The binder covers a patch of strands and adjoining loops on a bacterial cupin domain-containing protein. Isoleucines and prolines give this surface its nonpolar character, with small polar and charged side chains set among them.

Target sequence: MVIKFGNGEKRPDGSVSYPIKDHQSLLRHVAYRIVTPNQPFGPHEHEGDELWYILKGKAIVNIGGKISEVEEKDLIICPSGVSHGMSSDSEVLWLCIG

Starting minibinder, 81 residues: SLLASENLSDAELEERYERMQARVREHADARIEEIREEARRSGEPVDEEALREVAEGAREAQPFNRTAYEYLLRENRARRQ

Co-folded model of the target and the binder:
Amino acid sequence: MVIKFGNGEKRPDGSVSYPIKDHQSLLRHVAYRIVTPNQPFGPHEHEGDELWYILKGKAIVNIGGKISEVEEKDLIICPSGVSHGMSSDSEVLWLCIG
Amino acid sequence: SLLASENLSDAELEERYERMQARVREHADARIEEIREEARRSGEPVDEEALREVAEGAREAQPFNRTAYEYLLRENRARRQ
């Protein structure tokens, strides 16, 4: 089974959610997302672990109050119930998997 | 662009924070102008919801960036002790 990027659910902010739920039950979501200087992500808090993978760019992440600098190819773990957010002074392309 | 904060002095870290805030304002202003120009060019009404979302995003970025700056400043000071 392959879900092409062009067949994902596009949002006004440029993100793309892959329609995975009818094909498996392990993951709640997989989305391609964009962070820009005036469009940060979060902070959010919810049940269920989340993974972030940086496709391009550099960002600052806040995971449970800890600030870390991240860049291309970095993996970020957002544990269940832990506050998580991302900001950058530039464009960041990333995957949100949870 | 972001730099490895652990190599920055307190003054350099403050300058990085100020540049980040300036880029938030610049990006928001540029996006607002794009939205207004698209409305003028197309003859369609300006997309007021898009304008609100840009302004809200810029406001939400400020406390996040302040928190990040203060955290990095504390971490750098702790490393020097």
């Amino acid at each position: 089974m392959v879900i092409k990027f062009g067949n994902g659910e596009k949002r006004p902010d440029g993100s793309v959610s892959y329609p995975i739920k009818d094909h498996q039950s392990l993951l709640r979501h997989v989305a391609y997302r964009i962070v820009t200087p005036n469009q940060p992500f979060g902070p959010h808090e919810h049940e269920g672990d989340e993974l972030w993978y940086i496709l391009k760019g550099k960002a600052i992440v806040n995971i449970g109050g800890k600030i870390s600098e991240v860049e291309e190819k970095d993996l970020i773990i957002c544990p269940s119930g832990v506050s998580h957010g991302m900001s950058s002074d530039s464009e960041v392309l990333w995957l949100c998997i949870g | 662009s972001l730099l490895a904060s652990e190599n920055l002095s307190d003054a350099e870290l403050e300058e990085r924070y100020e540049r980040m805030q300036a880029r938030v304002r610049e990006h928001a202003d540029a996006r607002i102008e794009e939205i207004r120009e698209e409305a003028r060019r197309s003859g369609e009404p300006v997309d007021e919801e898009a304008l609100r979302e840009v302004a809200e995003g810029a406001r939400e970025a400020q406390p996040f960036n302040r928190t990040a700056y203060e955290y990095l400043l504390r971490e750098n000071r702790a490393r020097r002790q």

All structures and outcomes described here are computed predictions, and none has been tested by experiment. Residues belong to the binder unless assigned to the target.

In the starting design, the N-terminal loop meets target I60, E69 and D89. Helix 1 lies over target T36 to N38 and also reaches I60 and D89, while helix 2 crosses target P40, N62, K66, I67 and G85 to S87. Each variant is built on the best design so far, called the template.

## Variant 1: S1N, V24Y, F64W

The predicted effect of S1N, V24Y and F64W on affinity is strongly detrimental. In the template, the S1 backbone hydrogen-bonds to target D89, V24 rests on target P37 and N38, and F64 covers target N62 and G85 to S87. The variant cannot be placed reliably. Larger rings at 24 and 64 may crowd the interface, although their effects cannot be separated from that of S1N.

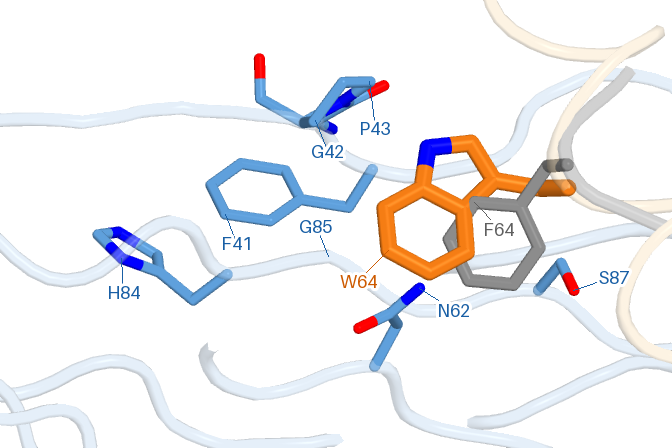
F64W near target N62, G85 and S87, with the old side chain gray, the new one orange and target residues blue. The close-ups each come from a single predicted structure, whose polar contacts are dashed; the description keeps to bonds found in a majority of the models.

## Variant 2: A58V

What A58V does is sharply reduce predicted binding. A58, in helix 2, only grazes target N38, yet with valine no convincing complex forms. So slight a contact explains little, though valine's β-branched side chain may suit the helix poorly.

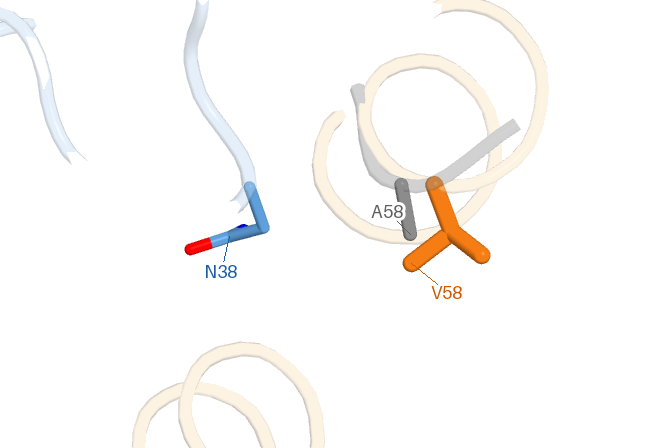
A58V beside target N38, superimposed on the template's pose.

## Variant 3: V24W, T67M, A68F

The variant with V24W, T67M and A68F is expected to associate far less readily than the template. Beforehand, V24 sits against target P37 and N38, T67 brushes target N62, and A68 meets target I67. Afterwards the binding mode is uncertain. All three side chains grow, which may hold the helices off the surface.

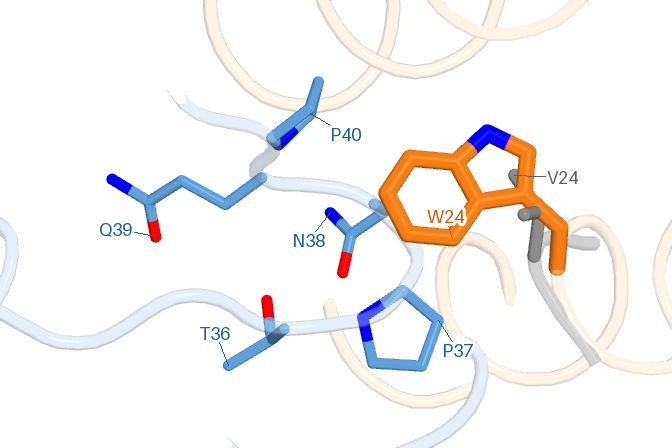
V24W overlaid on the template's pose, near target T36 to P40.

## Variant 4: L2T, S5G, L72N

For modelled affinity, L2T, S5G and L72N together are highly detrimental. The template's L2 and L72 cover target I60 and I67 respectively, and its S5 backbone hydrogen-bonds to target E69. No dependable pose remains. Smaller polar residues probably bury the isoleucines less well, and glycine may loosen the loop.

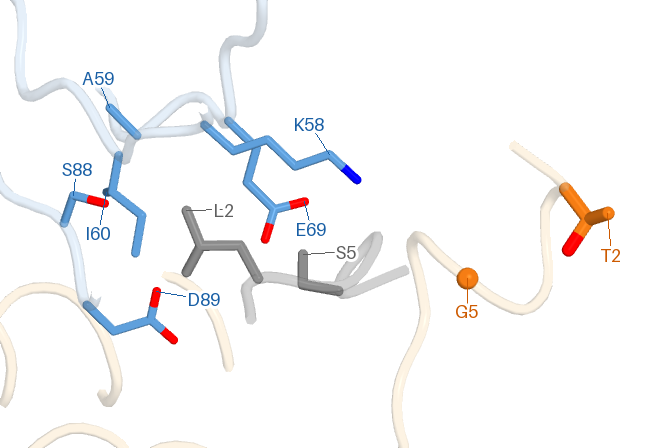
L2T and S5G in the template's pose, near target I60, E69 and D89.

## Variant 5: E6P

In essence, E6P boosts predicted binding, and this variant becomes the template. Neither glutamate nor proline at this loop position makes a lasting contact with the target, but L2 and A4 now pack against target E69. Proline restricts backbone rotation, so it may hold the loop in a shape that presents these neighbours to the surface.

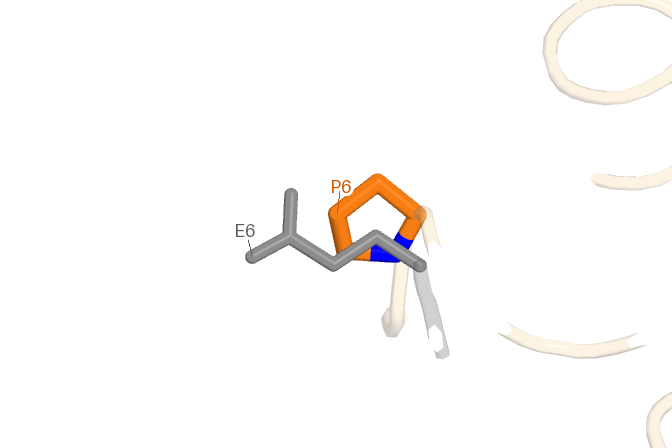
E6P, with no target residue close enough to be drawn.

## Variant 6: S1W

The S1W variant is predicted to associate less readily than the template. S1 by now only skims target K58 and E69, whereas tryptophan spreads across target K58 to I60, E69, S88 and D89. Meanwhile L2 and A4 lose their packing on target E69. The indole seems to compete with its own loop, adding contacts at the expense of more useful ones.

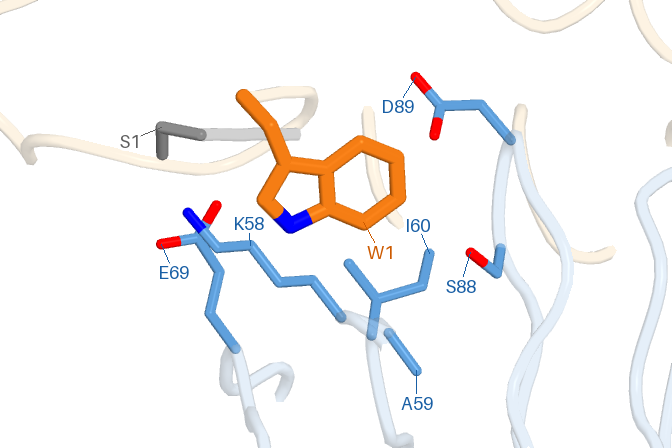
S1W among target K58 to I60, E69, S88 and D89.

## Variant 7: Y17L, P63A, L72Y

The computed effect of Y17L, P63A and L72Y on affinity is beneficial, and all three are carried forward. Positions 17 and 63 have no persistent target contact before or after. Y72 keeps leucine's packing on target I67 and adds a hydrogen bond to that residue's backbone. Elsewhere, A4 gains a backbone hydrogen bond to target E69 and F64 reaches target I60 and V61, while L2 stops packing on target E69. Tyrosine's combination of ring and hydroxyl is a plausible contributor, but the other mutations could help through the binder's fold, especially by removing a proline from helix 2.

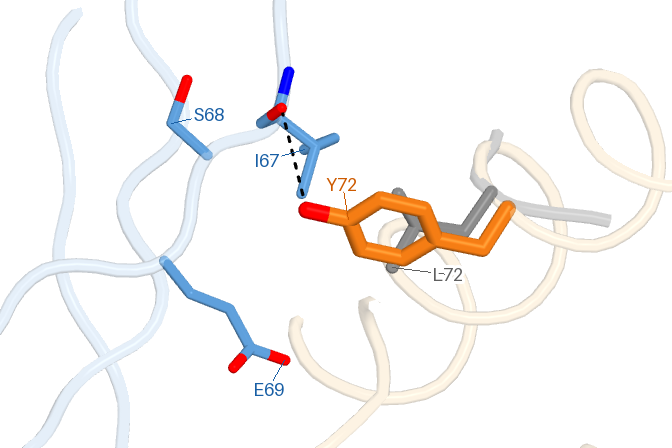
L72Y beside target I67, S68 and E69.

## Variant 8: L2Q, G57P, Y71F

What L2Q, G57P and Y71F do is greatly weaken modelled binding. In the template, L2 nestles against target A59, I60 and D89, G57 lightly touches target N38 and P40, and Y71 lies on target K66 and I67. The variant has no well-defined placement. A polar residue in leucine's site, a proline within helix 2 and the missing hydroxyl could each contribute.

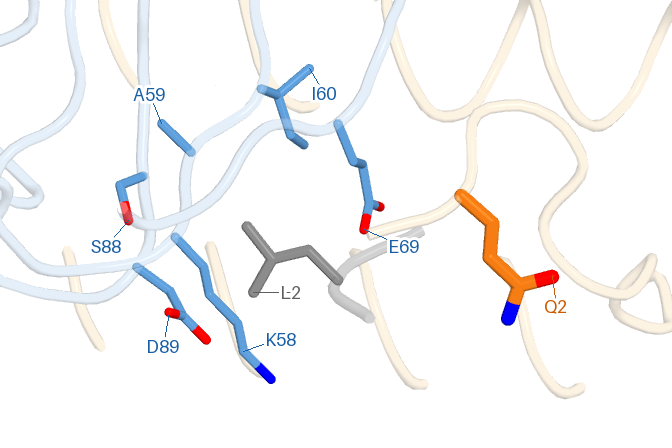
L2Q laid onto the template's pose, near target A59, I60, E69 and D89.

## Variant 9: A58L, E60N, A68V

With A58L, E60N and A68V, the binder is expected to associate much less readily than the template. Local contacts hardly explain this: positions 58 and 60 still graze target N38 and P40, and position 68 still meets target I60 and I67. The losses are in the loop, where L2 no longer packs on target A59 and D89, nor A4 on target E69. Added bulk on helix 2 may shift the whole binder.

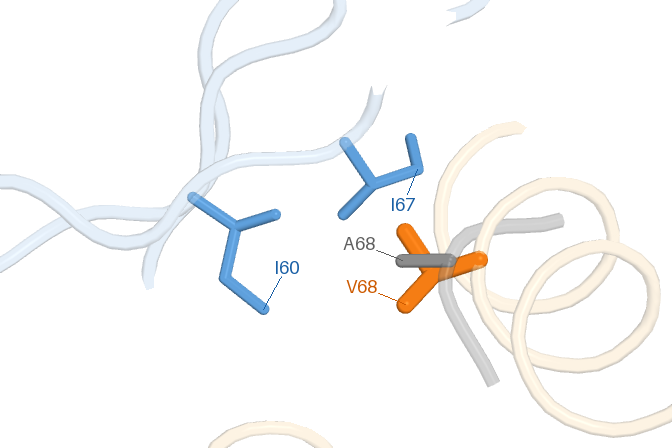
A68V against target I60 and I67.

## Variant 10: H27Y, Q62D, F64H

For predicted affinity, H27Y, Q62D and F64H are beneficial, and all three enter the template. Y27 retains histidine's contacts with target P37 and N38 and extends to target T36. H64 gives up target P43 but keeps phenylalanine's packing on target I60 to N62 and G85 to S87, adding a hydrogen bond to that serine. Position 62 makes no steady contact in either form. L2 regains packing on target E69, and Y71 loses target K66. An imidazole appears well matched to this partly polar site, though no mutation is tested alone.

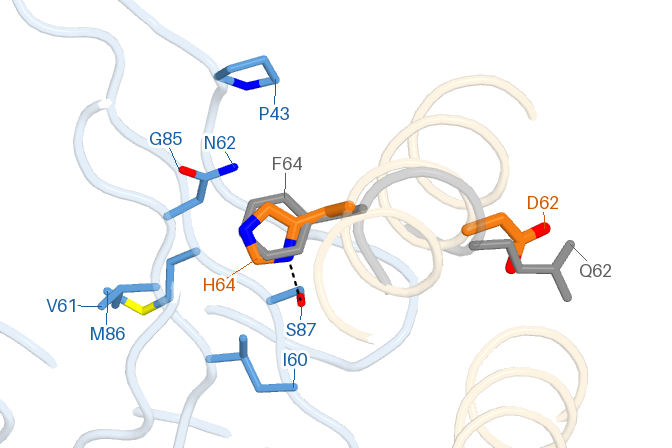
F64H and Q62D, with target I60 to N62 and G85 to S87.

## Variant 11: G57Y, A58L, A61L

Essentially, G57Y, A58L and A61L cut computed binding severely. G57 and A58 lie just within reach of target N38, and A61 rests on target P40. Once all three are enlarged, the binder finds no reliable position. Small residues here probably let helix 2 approach the target loop.

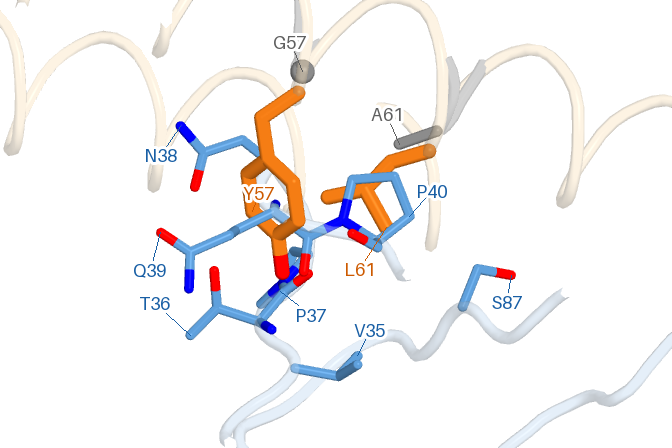
A61L and G57Y superimposed on the template's pose, near target N38 and P40.

## Variant 12: L2Y, R23I, V24L

The variant carrying L2Y, R23I and V24L is predicted to associate far less readily than the template. Y2 keeps only target D89, losing leucine's packing on target A59, I60 and E69 and the backbone hydrogen bond to that glutamate. I23 still meets target P37 and D89 but cannot replace arginine's hydrogen bond to the aspartate's backbone. L24 retains target N38 and loses target P37. M20 and A28 also shed contacts, and H64 exchanges target I60 for P40 and G42, suggesting that the binder slips on the surface.

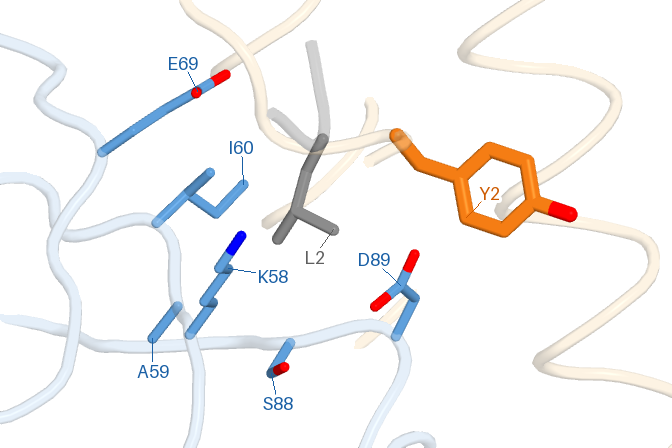
L2Y near target A59, I60, E69 and D89.

## Variant 13: Y71R

The expected effect of Y71R on affinity is very detrimental. Y71 lies against target I67, and with arginine no credible complex is obtained. A flexible, charged side chain probably covers the isoleucine less well than a ring does, and it may also be repelled by target K66.

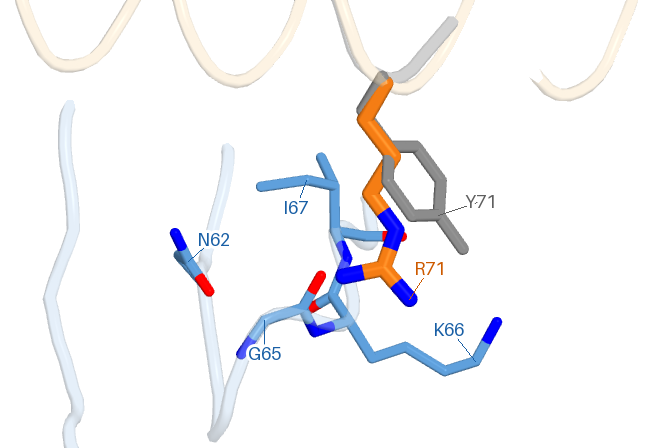
Y71R overlaid on the template's pose, beside target K66 and I67.

## Variant 14: A4N, R31L, E60W

What A4N, R31L and E60W do is lower predicted binding. N4 keeps the backbone hydrogen bond to target E69 but loses alanine's packing there, and position 31 remains marginal near target N38. W60 packs on target G42 and P43, where glutamate scarcely reached the surface. Y71 recovers target K66, while L2 loses target D89. The new peripheral contacts apparently fail to offset a less well seated N-terminal loop.

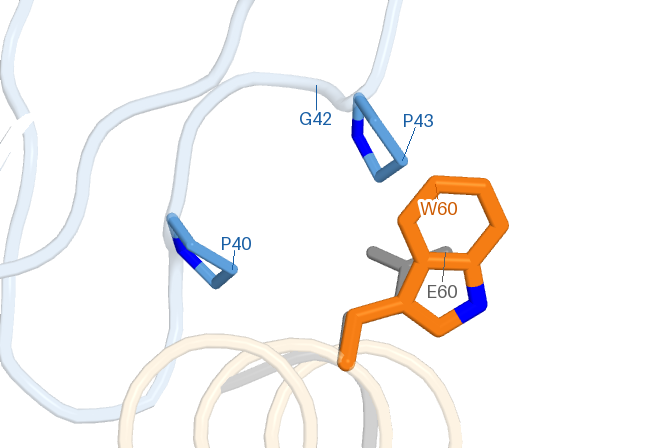
E60W beside target P40, G42 and P43.

## Variant 15: A61V, Y71R, Y72K

With A61V, Y71R and Y72K, the binder is modelled as associating much less readily than the template. A61 previously meets target P40 and both tyrosines meet target I67, but the variant's pose is unresolved. Y71R, already damaging alone, could account for this, so the cost of the other two mutations is unknown.

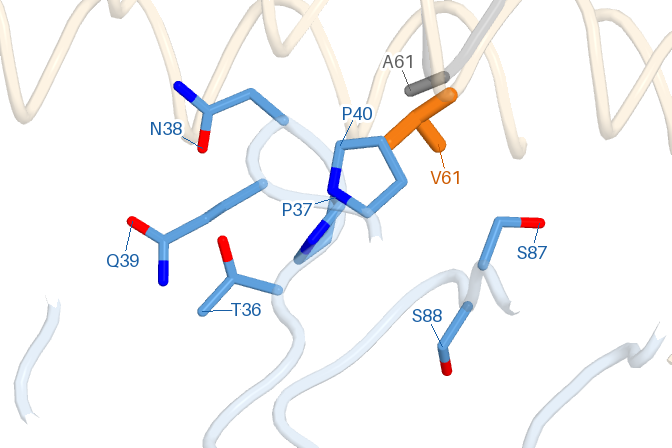
A61V laid onto the template's pose, near target P40 and S87.

## Variant 16: G57F, N65M, Y72H

The effect of G57F, N65M and Y72H on computed affinity is strongly detrimental. In the template, G57 skirts target N38 and P40, N65 hydrogen-bonds to target S87, and Y72 covers target I67. The variant cannot be positioned with confidence. Phenylalanine may crowd the target loop, methionine lacks asparagine's hydrogen-bonding amide, and histidine offers less nonpolar surface than tyrosine.

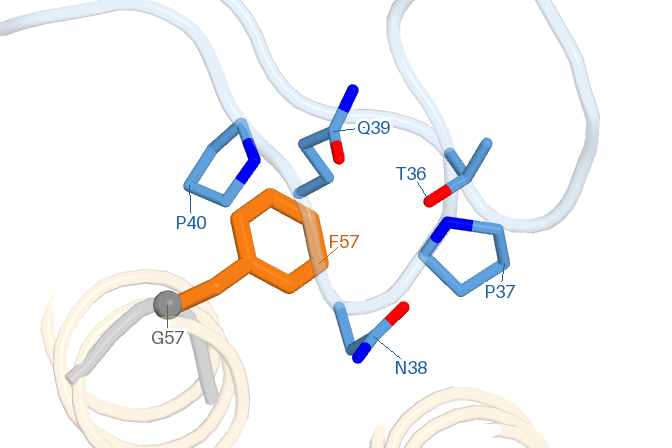
G57F in the template's pose, near target T36 to P40.

## What the target asks of a binder

The best design overall is variant 10, which carries E6P, Y17L, H27Y, Q62D, P63A, F64H and L72Y. It is predicted to bind far better than the starting design, and its interface is modelled with confidence.

Final sequence: SLLASPNLSDAELEERLERMQARVREYADARIEEIREEARRSGEPVDEEALREVAEGAREADAHNRTAYEYYLRENRARRQ

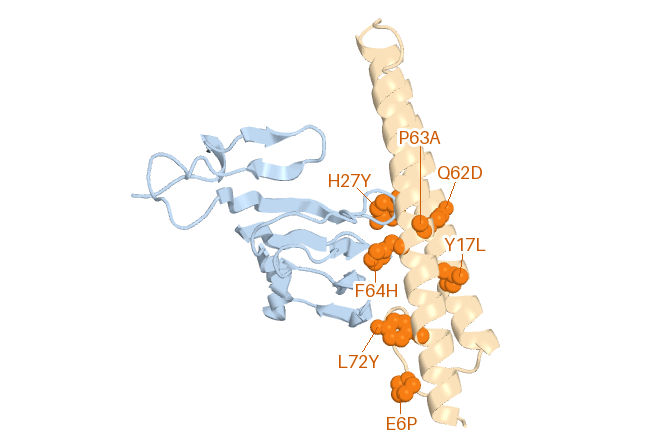
The final complex, with the target pale blue, the binder pale orange and side chains that differ from the start as orange spheres.

The predictions favor an N-terminal loop whose backbone, from L2 to A4, hydrogen-bonds to target E69, with leucines against target I60 and proline at position 6. On helix 1, the favored design uses M20 to cover target I60, R23 to hydrogen-bond to the target D89 backbone, and V24, Y27 and A28 to pack along target T36 to N38.

On helix 2, the predictions favor small residues at 57, 58, 61 and 68, a compact hydrogen-bonding ring at 64 that joins N65 at target S87, and tyrosines at 71 and 72 over target I67. Most of these preferences are inferred from combined mutations, and only those at 1, 6, 58 and 71 are isolated.

The predictions argue against tryptophan at 1, arginine at 71, polar replacements for L2, and added bulk at 24 or the small positions of helix 2. Extra contact appears to help little when it unsettles the N-terminal loop.